The starting design is a 93-residue minibinder against a bacterial short-chain dehydrogenase.

Target: MYNLNGKVAIVTGAGGRNGIGRAIATRLAQEGADVVVTDIEQSLDAIRPEDLQAGWQGLPSVVAEIEAMGRQSLGLFSDVSDSAQVDVMVGQVLAKFGHIDILVNNAGSRPGRDRVPVIELEEDAFDEVMRVNVRGTYLCSRAVARHLVERGGPGKIISISSGAGKRGIARYAVYCASKFAIVGFTQALAQELAPQRINVNAICPGLVDTERVDFIAAALVPEGQSSQEHRAMMIQERNLRVPLGRVAAGDDIARMAAFLASSESDYMTGLSISVSGGAEMN

Starting design: SFELTEEEAKEVLELRKKAAKNKKSYSFAVNLKIGDGLYSLIENKEGKLVLLFFSGKKKIDDSVVKVYNKGYDEKGLEKIKKAVEEIVEKREK

Modelled complex:
Amino acid sequence: MYNLNGKVAIVTGAGGRNGIGRAIATRLAQEGADVVVTDIEQSLDAIRPEDLQAGWQGLPSVVAEIEAMGRQSLGLFSDVSDSAQVDVMVGQVLAKFGHIDILVNNAGSRPGRDRVPVIELEEDAFDEVMRVNVRGTYLCSRAVARHLVERGGPGKIISISSGAGKRGIARYAVYCASKFAIVGFTQALAQELAPQRINVNAICPGLVDTERVDFIAAALVPEGQSSQEHRAMMIQERNLRVPLGRVAAGDDIARMAAFLASSESDYMTGLSISVSGGAEMN
Amino acid sequence: SFELTEEEAKEVLELRKKAAKNKKSYSFAVNLKIGDGLYSLIENKEGKLVLLFFSGKKKIDDSVVKVYNKGYDEKGLEKIKKAVEEIVEKREK
């Protein structure tokens, strides 16, 4: 257990029941942080039927989980790619808590129309991925970094990239581009913020069994299969190919995020760390 | 931004409680469009109400306000808006 008592964290894209963002947000709260969680409002329209049946309400449910641990929380619907909304979000966090110590950039575009060969990739599908993943990381990092620099640090900025940020994958061209961009952005920002003892790192997950896998399966399903069948086949294949024998859960990523949020990682900055069960070793 | 006095906060807190759909609503800001600006009513860590004003380069439209206020009844939000407008006008004198 790390000690994050007195820390305030922001975790973007946190509204999915099985998502990385919720896993990180709840883990940071378990470690003692007060945690602000954000998502786009449209995330409420994308809750899976089985999650609705379990009583999942999206972002409000994450807030409730954090508060049940005895921590303070704030739920904010914010589009990370909109500078006005990001500035409002940061201002609201500062008004409630007085400071921000940890930013986790986890919000990302939904897989779908971007999972095609480049010669079939529409400009608006390209732009959506770049806008959310790259611009969103930039805007949130800029707003939080301004606060951290103004107070003289220290602080932690953690961005969720991917194994696709280290190696290209057919039919994932713009997703890969966006995740490589996060790796490069992380390195540059880490150098700029190091004098203020602000660490900037990325996590590169492998496949994580989340709601996003539903959308990936639907985007990639071959003719003659259901997307549900294809989803199951994707998971089975990855379980066999991952050296540790299973796809990740959100908690596997949350453990690394908690370490990078803690003082135990103070000498680590500018890194992009694979958390993939051995599927990616760079 | 500014902290509300105990007198100012008493009425606004009661109105917020009546407007809230459930306890989870208290962990979301109350957002109010007053003129061209966005005002956010936030309860800080000490339990004091803070009124935060935003005037950005982009105009904040009604859709942004509705997104932020999903935990609150619309009629109750109008009552809160009127109370906050009076506080803001009084302080601008």

Binder S27 pairs backbones with target G75, and neighbouring F28 lies against target P60, V63, G75 and F77. The binder's strands cover the target helix running through V88, G91, Q92, A95 and K96. All structures and binding outcomes here are computational estimates, and none has been measured.

## Candidate 1

Would I to V at position 42 mature affinity?

Prediction: No, it erodes affinity. Binder I42 rests on target Q92, A95 and K96. Valine is one carbon smaller and may cover them less well, but the model cannot place this candidate reliably.

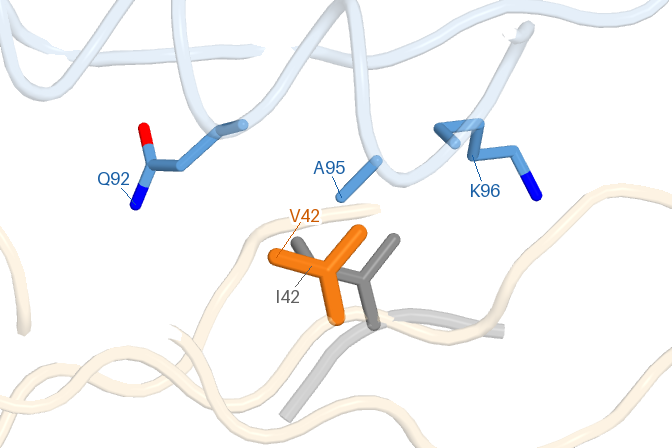
I to V at position 42 near target Q92, A95 and K96, with the old side chain gray, the new one orange and target residues blue. In every panel, a dashed line is a polar contact in that particular model; only those that persist from model to model count as bonds in the text.

## Candidate 2

Quick check on F to R at position 28: gain, loss or wash?

Prediction: A large loss. The binder's ring covers a mostly nonpolar target patch around P60, V63 and F77. No clear binding mode remains, plausibly because a charged side chain suits that patch poorly.

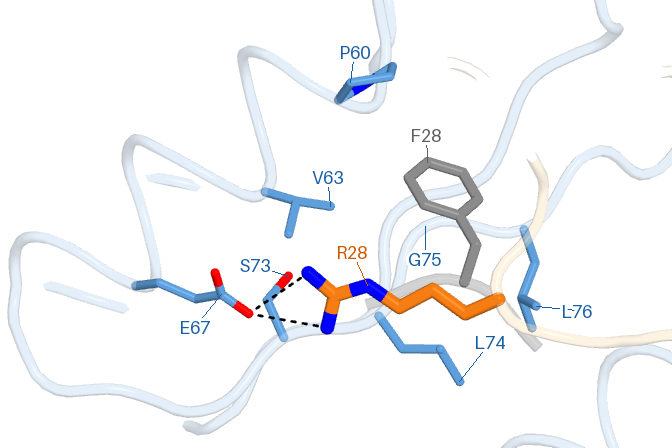
F to R at position 28 near target P60, V63 and G75.

## Candidate 3

Should L to D at position 52 go into affinity maturation?

Prediction: No, it seems to undermine binding badly. Binder L52 lies over target G91 and A95, whose side chains offer a charge no partner. Burying aspartate there is probably costly, and the docking becomes uncertain.

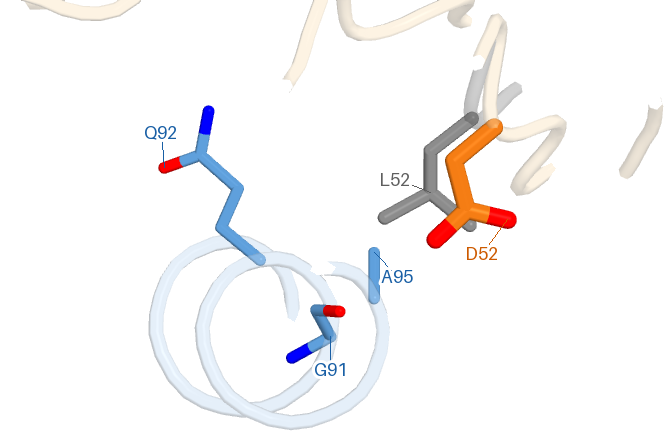
L to D at position 52 near target G91, Q92 and A95.

## Candidate 4

Would S to D at position 27 count as affinity-maturing?

Prediction: No, affinity falls. Binder S27 hydrogen-bonds to target E67. Aspartate would put two negative charges together, a likely cause, although the new placement is unresolved.

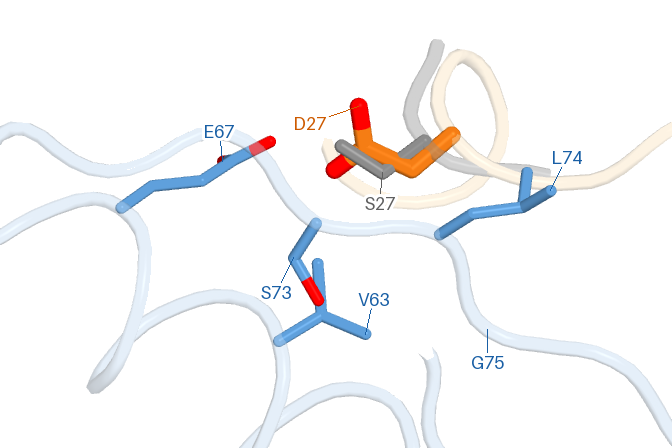
S to D at position 27 near target E67 and G75.

## Candidate 5

Gain, loss or wash for S to G at position 27 with V to Q at position 50?

Prediction: Loss. Glycine lacks a hydroxyl for target E67, while binder V50 has no lasting target contact to lose. That points toward position 27, but neither mutation is isolated and the structure is unreliable.

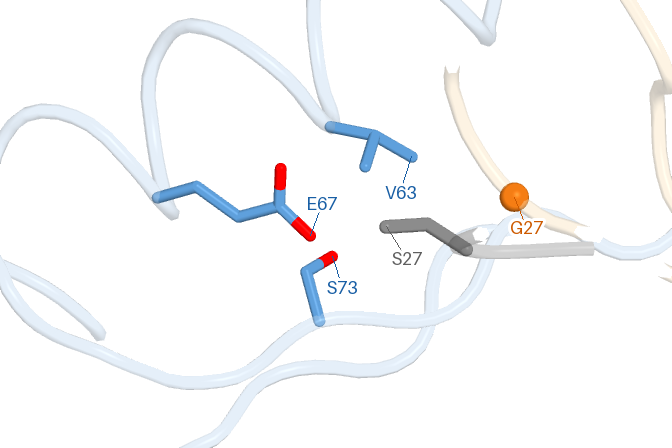
S to G at position 27 near target V63, E67 and S73.

## Candidate 6

Should F to R at position 28, S to Y at 40, F to T at 54 and Y to F at 68 advance together?

Prediction: No, binding seems much weaker. The original residues touch the target's P60 patch, Q92, V88 and F77 respectively, and the candidate finds no dependable fit. Arginine at 28 is very damaging alone, so the others cannot be judged.

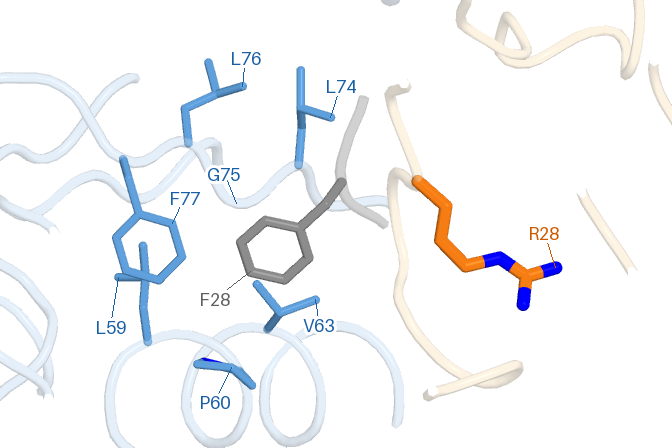
F to R at position 28, overlaid on the earlier design's pose, near target P60, V63 and F77.

## Candidate 7

Would I to V at position 42, F to Q at 54, K to S at 57 and Y to M at 68 mature affinity?

Prediction: Yes, greatly. Binder V42 keeps isoleucine's contacts. Q54 still lies against target V88 and adds a hydrogen bond to its backbone, which phenylalanine's ring cannot make. S57 grazes V88, and M68 sits on target Q85 and V88, where tyrosine sat on F77.

Elsewhere, binder F28 reaches target L59, binder I60 meets target A84, and binder K70 replaces V67 against target F77. No single mutation can take the credit, and valine at 42 loses on its own. All four carry forward in the best design so far.

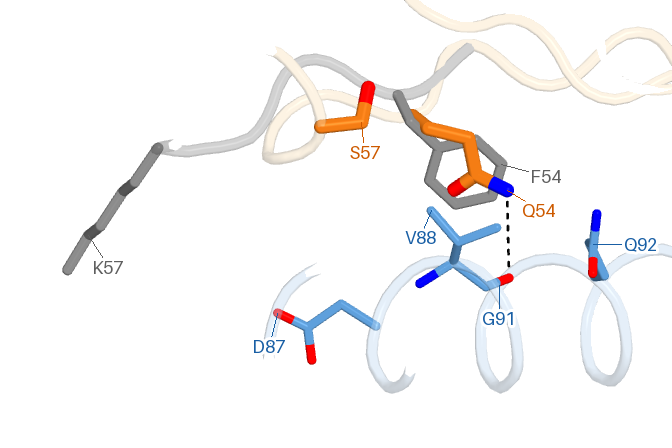
F to Q at position 54 and K to S at position 57 near target D87, V88 and G91.

## Candidate 8

Is K to A at position 24 with Q to L at position 54 a gain, loss or wash?

Prediction: A large loss. Both mutations remove a side chain that hydrogen-bonds, binder K24 to target Q57 and binder Q54 to the backbone of target V88. The resulting complex is too uncertain to show which matters.

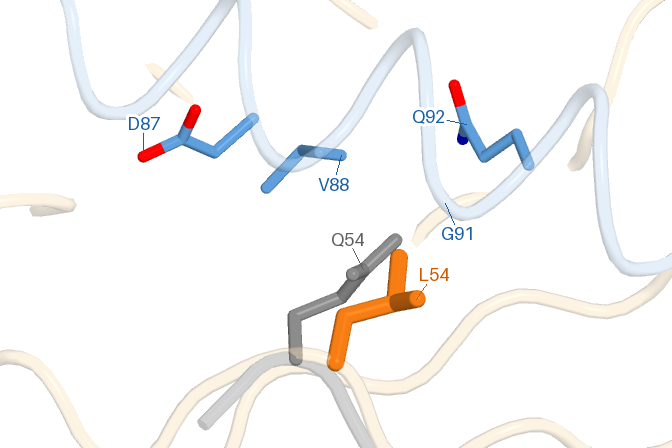
Q to L at position 54 near target V88, G91 and Q92.

## Candidate 9

Should K to A at position 24 advance alone?

Prediction: Yes, it seems to boost binding, and it carries forward. Alanine gives up target Q57 and A64 but keeps P60, while binder F28 gains target L76 and binder V67 regains target F77. A smaller residue may let this region settle closer. The result also implicates leucine at 54 in the previous loss.

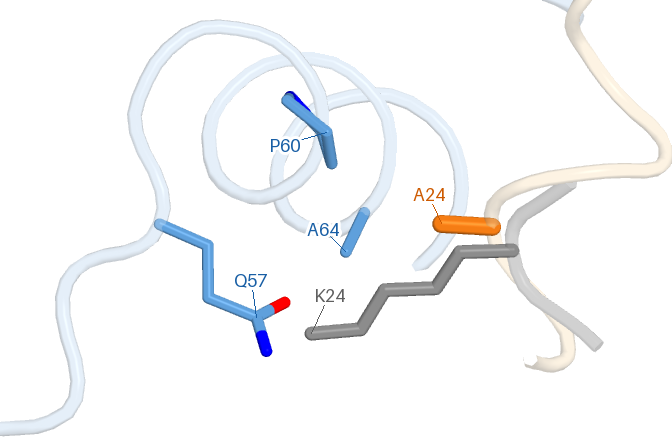
K to A at position 24 near target Q57, P60 and A64.

## Candidate 10

Would Y to L at position 26 with K to G at position 58 mature affinity?

Prediction: Yes, and both join the best design so far. Binder position 26 makes no consistent target contact before or after, and G58 only brushes target A84. These contacts do not explain the gain.

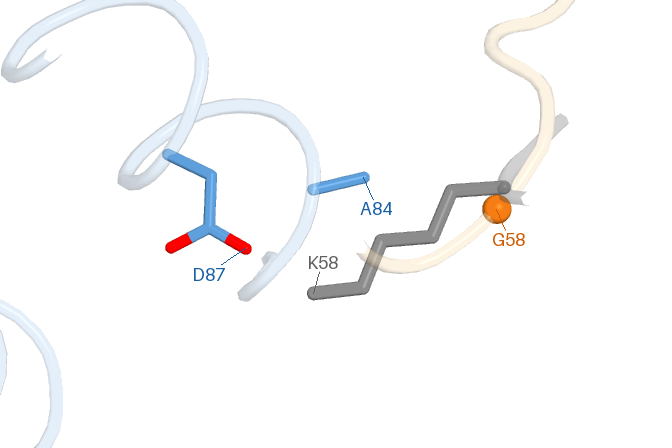
K to G at position 58 near target A84 and D87.

## Candidate 11

Quick check on S to G at position 27 with K to R at position 45: gain, loss or wash?

Prediction: A large loss. Both binder positions keep their backbone pairing, and R45 adds a salt bridge to target D34 and contacts with target F97. However, G27 loses the hydrogen bond to target E67, and binder F28, N44 and I60 lose target V63, K96 and Q85 respectively. Glycine is the suspect again, though never tested alone.

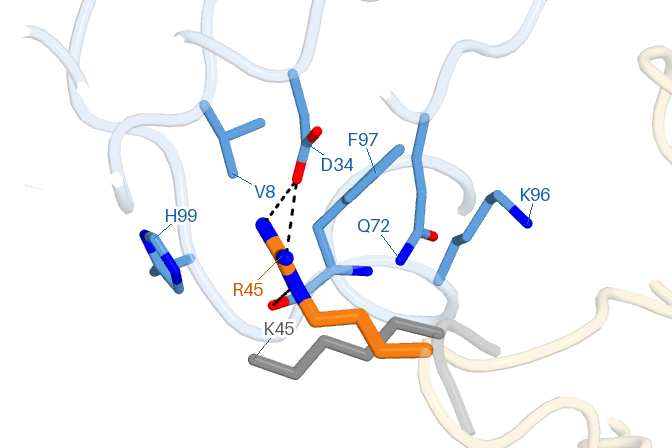
K to R at position 45 near target D34, K96 and F97.

## Candidate 12

Should A to E at position 29 and K to F at position 70 advance?

Prediction: No, binding seems to suffer severely. Binder A29 sits against target Q92, and binder K70 touches target F77 and forms a salt bridge with target E41. Crowding at 29 or the lost charge pair could be responsible, but no trustworthy arrangement emerges.

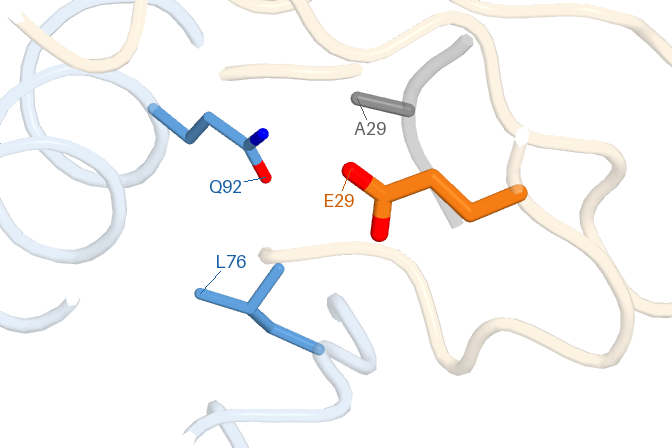
A to E at position 29, overlaid on the earlier design's pose, near target L76 and Q92.

## Candidate 13

Would V to Y at position 50 be affinity-maturing?

Prediction: No, affinity drops sharply. Binder V50 just reaches target A95, whereas tyrosine holds no stable target contact. Binder F28, A29 and I60 lose target L76, Q92 and Q85 respectively, suggesting that the bulky ring shifts the binder's seating.

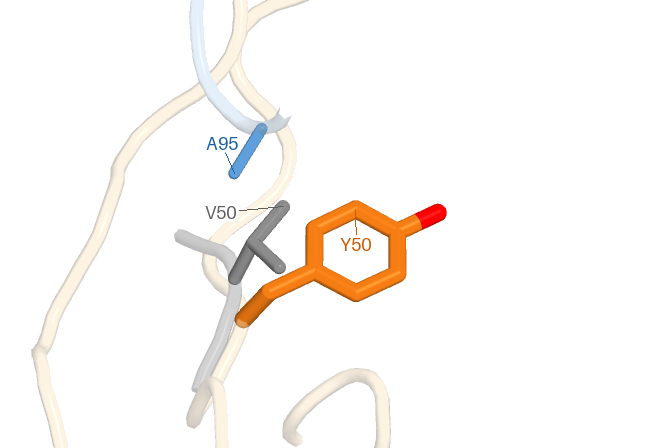
V to Y at position 50 near target A95.

## Candidate 14

Gain, loss or wash for K to L at position 45?

Prediction: Wash, so lysine stays. Leucine keeps the backbone bond to target K96 and adds packing on target Q72, K96 and F97, while binder E43 loses its bond to K96. The changes may cancel out.

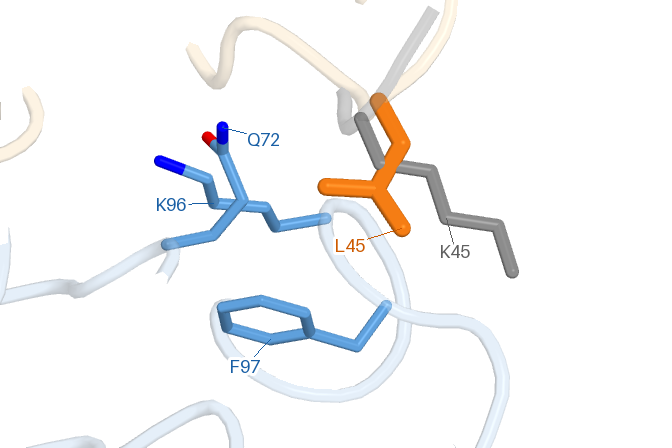
K to L at position 45 near target Q72, K96 and F97.

## Candidate 15

Should S to T at position 27 and A to R at position 29 go into affinity maturation?

Prediction: No, they seem to weaken binding greatly. Threonine keeps a hydroxyl but adds bulk near target E67 and G75, and arginine is far larger than the alanine touching target Q92. Either might crowd the interface, though the model settles on no clear orientation.

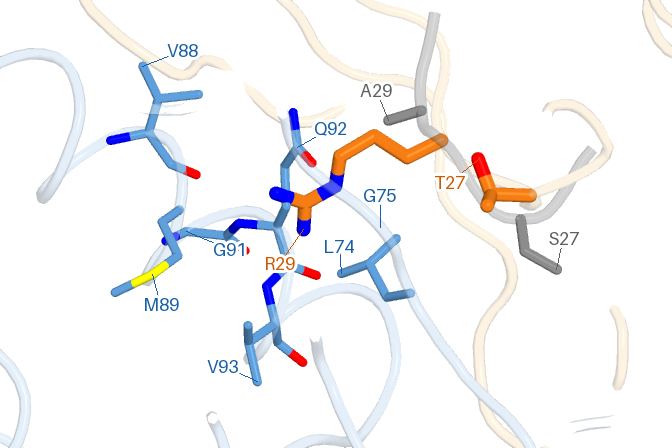
S to T at position 27 and A to R at position 29, overlaid on the earlier design's pose, near target G75 and Q92.

## Candidate 16

Would A to R at position 24, V to A at 42, V to F at 50 and L to M at 52 mature affinity?

Prediction: No, they erode it heavily. They restore a long, charged residue beside target P60, shrink the cover on target Q92, A95 and K96, add a ring near A95 and alter the contact with target G91. With no reliable placement, the blame cannot be divided.

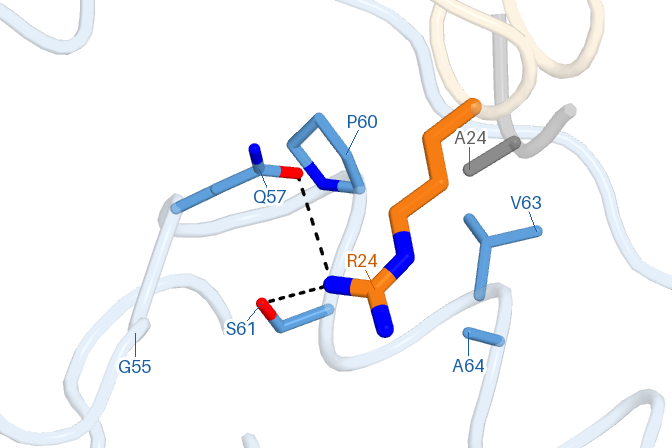
A to R at position 24 near target Q57, P60 and A64.

## The overall best

Candidate 10 is the overall best, predicted to bind far better than the start. Its interface is modelled with confidence.

Final design: SFELTEEEAKEVLELRKKAAKNKASLSFAVNLKIGDGLYSLVENKEGKLVLLFQSGSGKIDDSVVKVMNKGYDEKGLEKIKKAVEEIVEKREK

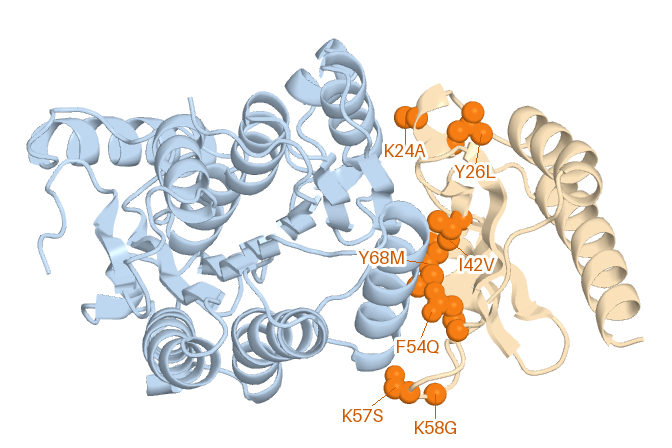
The final complex, with the target pale blue, the binder pale orange and side chains that differ from the start as orange spheres.

## What this target wants

The predictions favor phenylalanine at binder position 28 on the target's nonpolar patch of L59, P60, V63, L76 and F77. Nearby, they favor serine at 27, bonding to target E67 while pairing backbones with G75, and a small residue at 24.

Along the target helix, they favor nonpolar side chains at binder positions 42 and 52, and glutamine at 54 to bond with the backbone of target V88. The best design also uses binder N31, S40 and a small A29 against target Q92, M68 against target L76 and V88, and K70 opposite target E41, though none is tested alone. Position 45 bonds through its backbone and accepts lysine or leucine.

The predictions disfavor arginine at 28, aspartate at 27 or 52, tyrosine at 50 and leucine at 54. Larger residues at 29 and glycine or threonine at 27 appear only in losing combinations, so they warrant caution.